Reading a nanobody interface with protein-L-isoaspartate O-methyltransferase

The target is protein-L-isoaspartate O-methyltransferase from Methanobacteriales: MMDERRRMVQDLMERGYIKSEAVRRAMERVPREEFVPEDEMHRAYMDMPLPIGEGQTISAPHMVAMIAEILDLEPGMKVLEIGTGCGYNAAVIAEIIGPEGHLYTVERIGILYERARKKLRSLGYDNITVIHGDGSQGFADEAPYSRIYVTAAAPYIPDPLMKQLEIGGKLLIPVGSDKFYQELVLIERTSADDYRSRNLGGVAFVPLIGKHGWKFH

The starting binder is a nanobody (VHH): EVQLVESGGGLVQPGGSLRLSCAASGFTGEIFQMGWFRQAPGQEREFVALIRGGTGTTDYEDSAKGRFTISRDNAKNTVYLQMNSLKPEDTGVYFCAAGAYGGDGFFGKRYWGQGTQVTVSS

Predicted structure:
Amino acid sequence: MMDERRRMVQDLMERGYIKSEAVRRAMERVPREEFVPEDEMHRAYMDMPLPIGEGQTISAPHMVAMIAEILDLEPGMKVLEIGTGCGYNAAVIAEIIGPEGHLYTVERIGILYERARKKLRSLGYDNITVIHGDGSQGFADEAPYSRIYVTAAAPYIPDPLMKQLEIGGKLLIPVGSDKFYQELVLIERTSADDYRSRNLGGVAFVPLIGKHGWKFH
Amino acid sequence: EVQLVESGGGLVQPGGSLRLSCAASGFTGEIFQMGWFRQAPGQEREFVALIRGGTGTTDYEDSAKGRFTISRDNAKNTVYLQMNSLKPEDTGVYFCAAGAYGGDGFFGKRYWGQGTQVTVSS
């Protein structure tokens, strides 16, 4: 699997998705095959999303790389992820922010929460805390965060996520008025009362379910 | 040039069935999602169904669940909407939609077909 992982990383660099040494090293270190179902392992390093159960997916490697690059991560940062899924994105981010940083990640679906929590611990990620809850509310107990990113599409930007950013922090979130098409929005908190937003382009993510998200089952 | 070409619309009685097709051509980047929207006279265009390119997973608006089935022929870049148990309120223009990456960009765009008319009346 290591040869396949190195080829995946090289391909992502050649296509421009990996731009920094930090992201390159992180994605080379994280064993993506550990986060996919056994019957999907032969496709673990193909650049595509894969099913992980409960109607959820592990993001395509290029999307993981893009998120990590856009977030402009530094060692020591406190980061919030909404939508843990299988935990692969969390592991990649945790490798970049290092042992002096910490990642909090929120998963709504109990079975996925337990699976990700156990997997991340078994792989030695002591700088990740997995929370079972409604991620559309963020996680106020450890706020503020240097970076917040959301791996599910919201109908609008949840106000709690805006409020939980530190000054100079960035929030990355897919937002769209329908289930078919979202735009990836980057929000920077420029002062206590001011935010700047930028629309990065079109994406398609699974729905964010919750108080500040979609209300469907 | 990017094209989405719908076919299969028509006039049908309540309780009847139709199968819509949408053939995609001219895309230079990966099509990561395809789907259907509909627009009744005087109404906003509304989501009906989608199928994701990577996983093949589907999603539907509530009134379509159990009556409509979206499917895809990967070899032909064609998506289908099987519509069963049709009702007069299903009447409208059905638009194919695609989410696909552009040539130079890392991000996608939404593309629309021209639409095909579906009329359900006694």

The site includes a target loop carrying D178, K179, F180 and Y181, a stretch from L200 to A204, a patch around P49, L50, P51 and T57, and a surface formed by Y17, H62 and M66. Numbering runs sequentially along each chain, with no antibody scheme. All structures and outcomes here are computed rather than measured, and real binding may differ.

Would you expect R110Q, in the binder's CDR3, to destabilise the complex? Yes, the complex is likely destabilised. R110 forms a salt bridge with the target's D178 and rests against its F180 and Y181. Glutamine keeps both aromatic contacts but has no charge to pair with the aspartate, which probably explains the setback. The starting design stays.

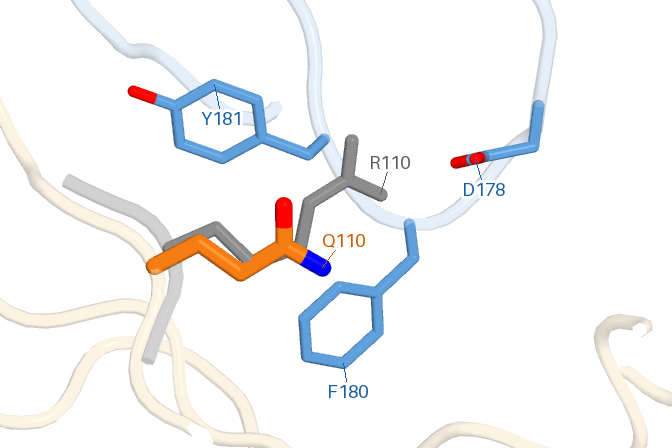
Binder replacement R110Q beside target D178, F180 and Y181, with the old side chain gray, the new one orange and the target's residues blue. The close-ups each come from a single predicted structure, whose polar contacts are dashed; a bond that most other predictions lack is treated as absent in the text.

What does G54L+G99R+F106Y+R110Y do to affinity for the target? It is predicted to lower it sharply. The mutant has no reliable placement, so its contacts cannot be read. Two binder glycines become bulky, F106 gains a hydroxyl where it meets the target's G16, Y17 and M66, and position 110 loses its charge. Any of these could contribute, and none is kept.

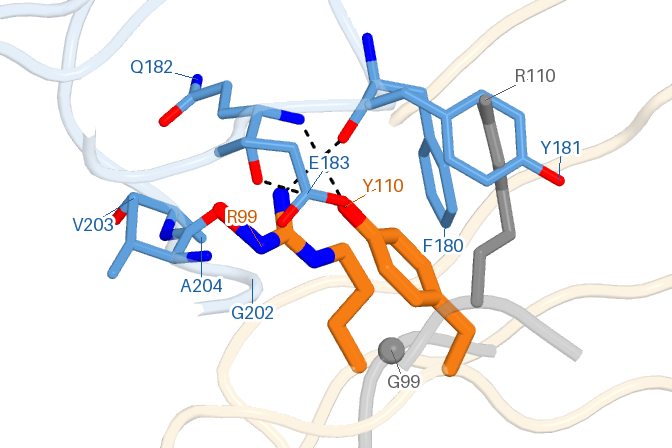
Binder replacements R110Y and G99R near target F180 to E183 and G202 to A204.

Does F32L, in CDR1, leave binding intact? Yes, and predicted binding improves. The phenylalanine lies against the target's A204, whereas the smaller leucine makes no lasting contact. Elsewhere, the binder's T57, D59 and Y101 settle against the target's G55, K179 and H62, while some packing on target P49, Y17 and M66 is lost. Removing the ring may let the binder seat differently, though the contacts give no clear reason for the gain. This becomes the best design so far.

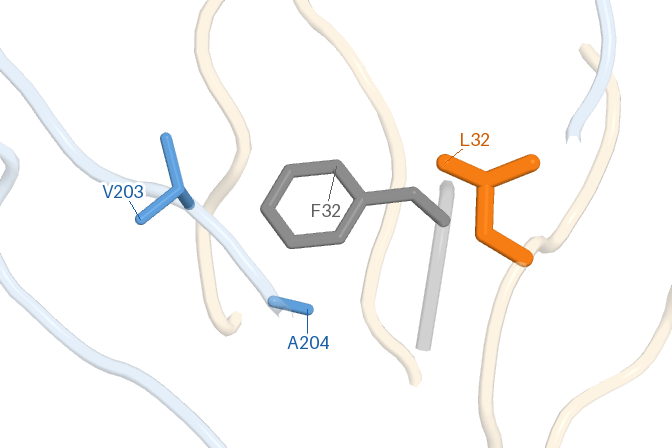
Binder replacement F32L beside target V203 and A204.

Would you expect adding G108V, in CDR3, to destabilise the complex? No, its stability likely stays about the same. In the current design, the glycine only grazes the target's Y181. Valine touches target V203 and makes a backbone hydrogen bond with G202. Other contacts come and go, including the loss of binder T55 against target T57, so gains and losses may cancel. The design with F32L alone is retained.

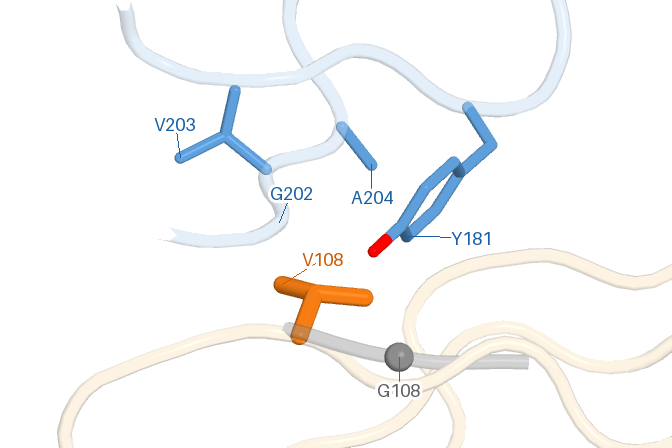
Binder replacement G108V among target Y181, G202, V203 and A204.

What does T55S+D59I+Y101N+G102L do to affinity? The prediction is a large drop, with no dependable bound arrangement. Beforehand, binder T55 sits against the target's L50, P51 and T57, binder D59 against its K179 and P207, and binder Y101 against its H62, while binder G102 skims its Y17. The mutant trims two contacting side chains, removes an acid beside a lysine and enlarges a glycine. These effects cannot be separated, and the set is discarded.

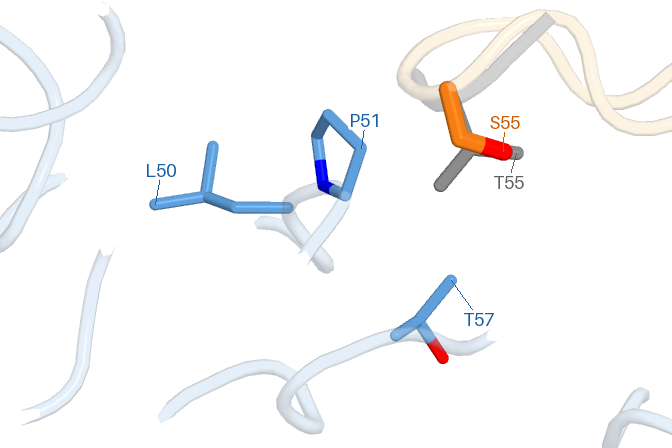
Binder replacement T55S, laid onto the earlier design's pose, with target L50, P51 and T57.

Does Y101P, in CDR3, leave binding intact? No, it severely impairs modelled binding. The tyrosine leans on the target's H62, and with proline the binder finds no convincing position. Proline removes the aromatic ring and restricts the backbone, and this particular design may have too little support elsewhere to absorb that. Tyrosine stays.

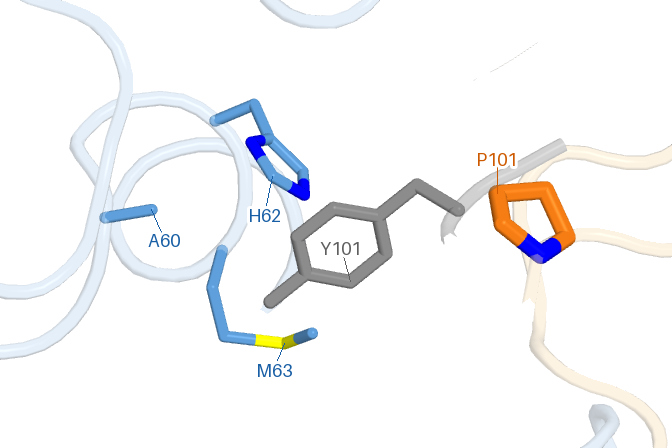
Binder replacement Y101P near target A60, H62 and M63.

Would you expect Q33R+G54V+G99V+G108V to destabilise the complex? No, the complex is likely stabilised. In CDR1, Q33 touches the target's F180 and hydrogen bonds to its backbone. Arginine, longer and richer in donors, bonds to the backbone of target K179, F180 and A204. The three glycines scarcely reach the target, but V54 in CDR2 nestles against its P49, L50, P51 and T57. In CDR3, V99 meets target F180, and V108 lies along target Y181, G202 and V203, with a backbone hydrogen bond to G202.

The binder also shifts, trading some contacts for others. Small nonpolar side chains plausibly fill gaps while arginine ties two target segments together, but no single replacement can take the credit, and G108V alone made little difference. All four join F32L in the best design so far.

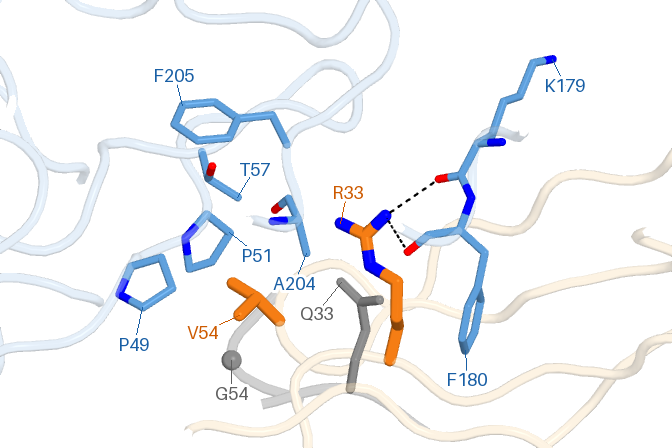
Binder replacements Q33R and G54V with target P49, P51, T57, K179, F180, A204 and F205.

What does L32I+R33S+A97K+F107L do to affinity? It is expected to lower it greatly. Binder I32 gains contact with the target's A204, and K97 forms a salt bridge with its D178. However, serine loses the hydrogen bonds that R33 makes to the target backbone. And where binder F107 spans the target's M66, L200, G201 and G202, leucine only brushes G202. Those losses probably outweigh the new charge pair, although their shares are unknown. The mutant is set aside.

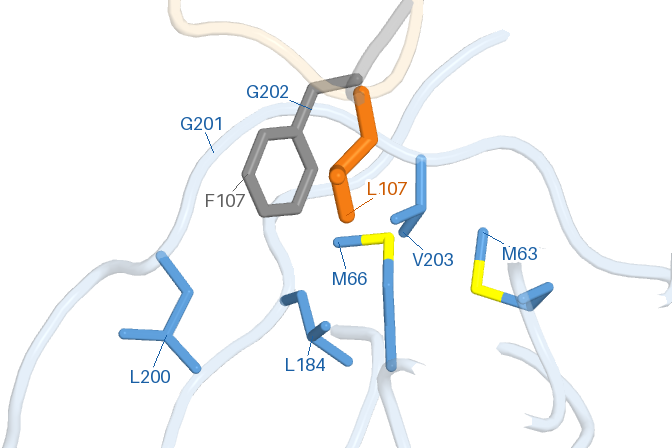
Binder replacement F107L among target M63, M66, L184 and L200 to V203.

Does F106M, in CDR3, leave binding intact? Yes, predicted binding is essentially untouched. Methionine covers the target's Y17 and M66 as phenylalanine does, and adds a backbone hydrogen bond to Y17. A flexible hydrophobic chain seems to serve about as well as a ring here. With no clear gain, F106 remains.

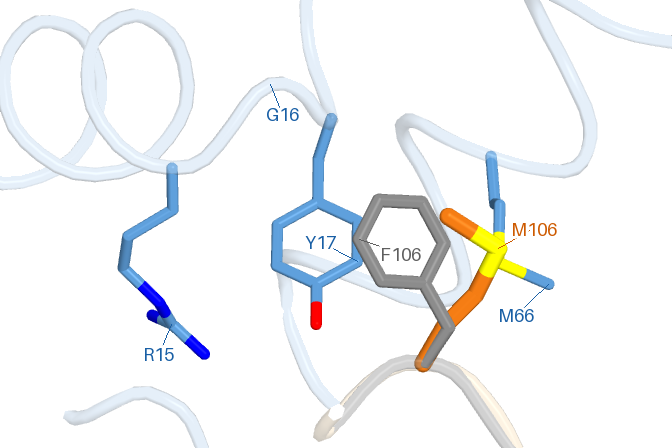
Binder replacement F106M beside target R15, G16, Y17 and M66.

Would you expect E30D, in CDR1, to destabilise the complex? No, stability is likely much the same. Both acids make only glancing contact with the target's M48, so shortening the side chain probably costs little at this edge of the interface. E30 is kept.

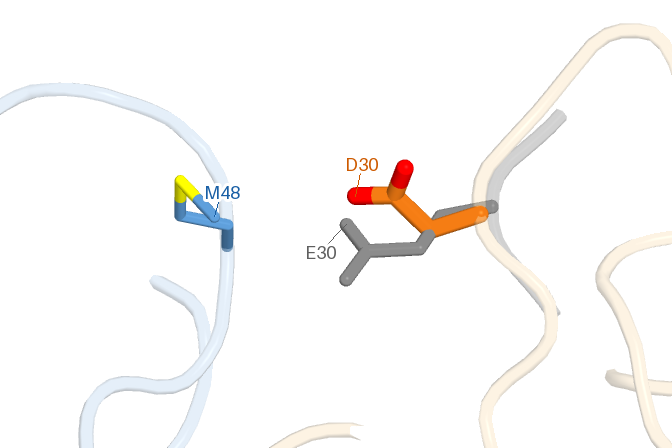
Binder replacement E30D near target M48.

What does Y101P do to affinity in the design that now carries R33 and the three new valines? Nothing meaningful, as computed affinity holds steady. Proline gives up the tyrosine's hydrogen bond and packing with the target's H62, and binder V108 loses touch with target Y181. The same replacement was very damaging earlier, so the contacts acquired since may make the tyrosine dispensable. Tolerance at one position can depend on the rest of the binder. Proline brings no advantage, however, and is not adopted.

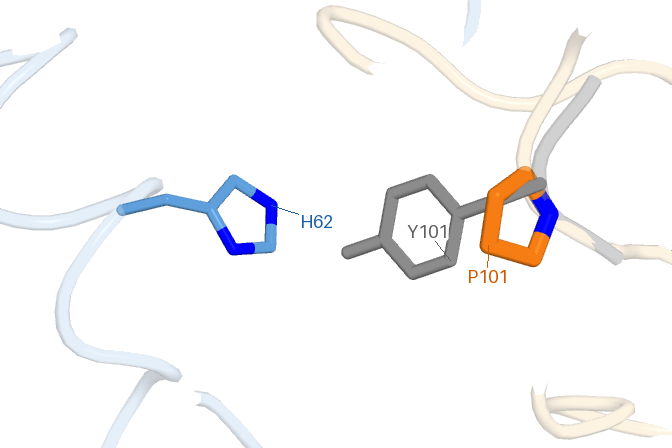
Binder replacement Y101P beside target H62.

Does E30Y+V54I+T57I+A98P leave binding intact? No, binding is predicted to suffer badly, and no trustworthy complex emerges. Of these binder residues, only V54 has substantial contact beforehand, with the target's P49 to P51 and T57. Isoleucine might crowd that patch, or proline at binder position 98 might distort the base of CDR3 near target F180. The contacts cannot settle the cause, and all four are dropped.

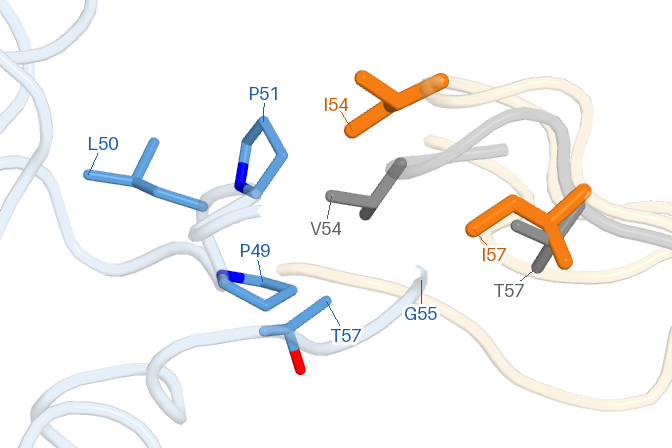
Binder replacements V54I and T57I, laid onto the earlier design's pose, with target P49, L50, P51, G55 and T57.

Would you expect L50W+F107Q+V108H+R110K to destabilise the complex? Yes, it is likely destabilised by a wide margin, and the binder can no longer be placed with confidence. Binder L50 and R110 normally flank the target's F180, while F107 and V108 cover its stretch from L200 to V203. Tryptophan adds considerable bulk, and glutamine and histidine put polar groups where nonpolar ones fitted. Crowding and lost hydrophobic packing are both plausible, but neither is isolated. The best design so far is unchanged.

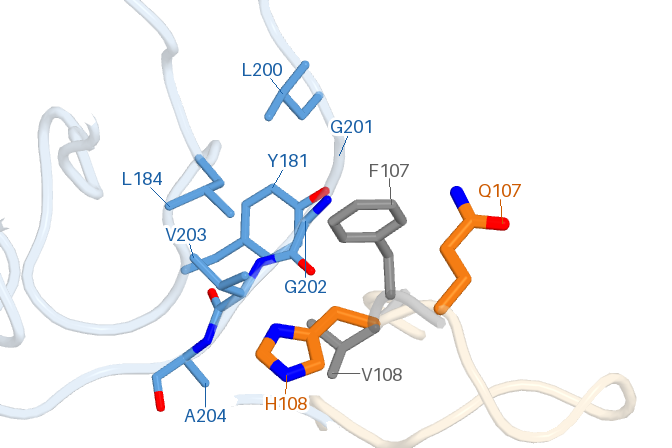
Binder replacements V108H and F107Q, laid onto the earlier design's pose, with target Y181, L184 and L200 to A204.

What does D104G, in CDR3, do to affinity? The modelled affinity stays about level. Neither aspartate nor glycine holds a steady contact with the target, which may be why losing the charge matters so little. D104 stays.

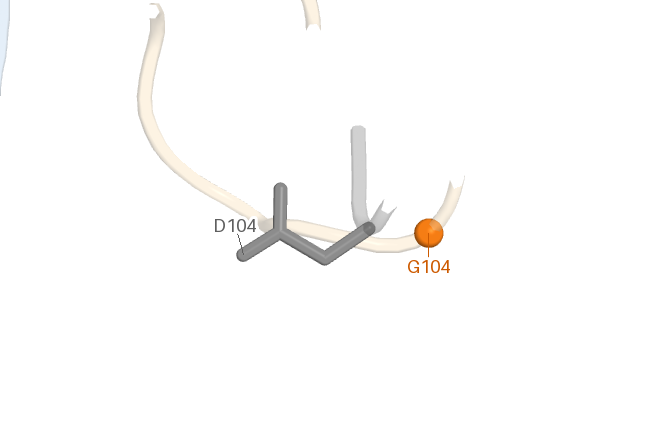
Binder replacement D104G, with no target residue close enough to be drawn.

Does R110E leave binding intact? No, predicted binding is much weaker. In the current design, R110 rests on the target's F180 and Y181, and glutamate keeps only Y181. The binder's framework residues F37 and F47 also lose contact with target D178, and F47 with target F180. Although the original salt bridge is no longer evident before this replacement, a negative charge near D178 could repel the target loop. That would fit the milder setback with neutral glutamine in the starting design. Arginine is retained.

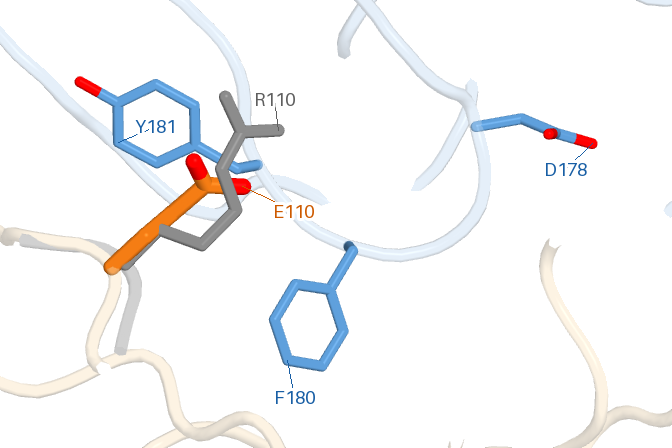
Binder replacement R110E beside target D178, F180 and Y181.

The best design overall carries F32L+Q33R+G54V+G99V+G108V. It is predicted to be far better than the start, with a confidently modelled interface.

Its sequence is: EVQLVESGGGLVQPGGSLRLSCAASGFTGEILRMGWFRQAPGQEREFVALIRGVTGTTDYEDSAKGRFTISRDNAKNTVYLQMNSLKPEDTGVYFCAAVAYGGDGFFVKRYWGQGTQVTVSS

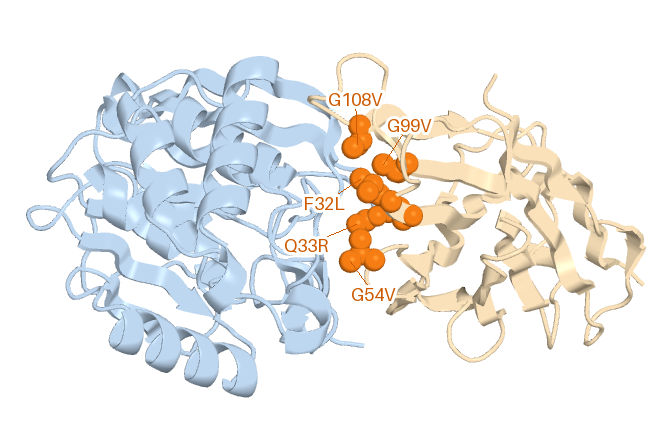
The whole final complex, with the target pale blue, the binder pale orange and the side chains that differ from the start as orange spheres.

The predictions favor a binder that surrounds the target's F180, using framework F37 and F47 together with R33, L50, A97, V99 and R110, while binder D59 pairs with target K179. They favor arginine at binder position 33 to reach the target backbone, and at 110 to lie against the aromatic residues near target D178. Compact nonpolar side chains at 54, 99 and 108 are favored as a group with R33, and leucine is preferred to phenylalanine at 32. Binder F107 and V108 cover the target strand around G202, and position 106 accepts either phenylalanine or methionine against target Y17 and M66.

Binder positions 30 and 104 tolerate the single replacements tried, whereas Y101 is dispensable only in the better-supported design. The predictions argue against removing the positive charge at 110, and strongly against reversing it. With less certainty about individual causes, they also discourage combinations that shorten R33, shrink F107 or make it polar, or add large side chains around the target's F180.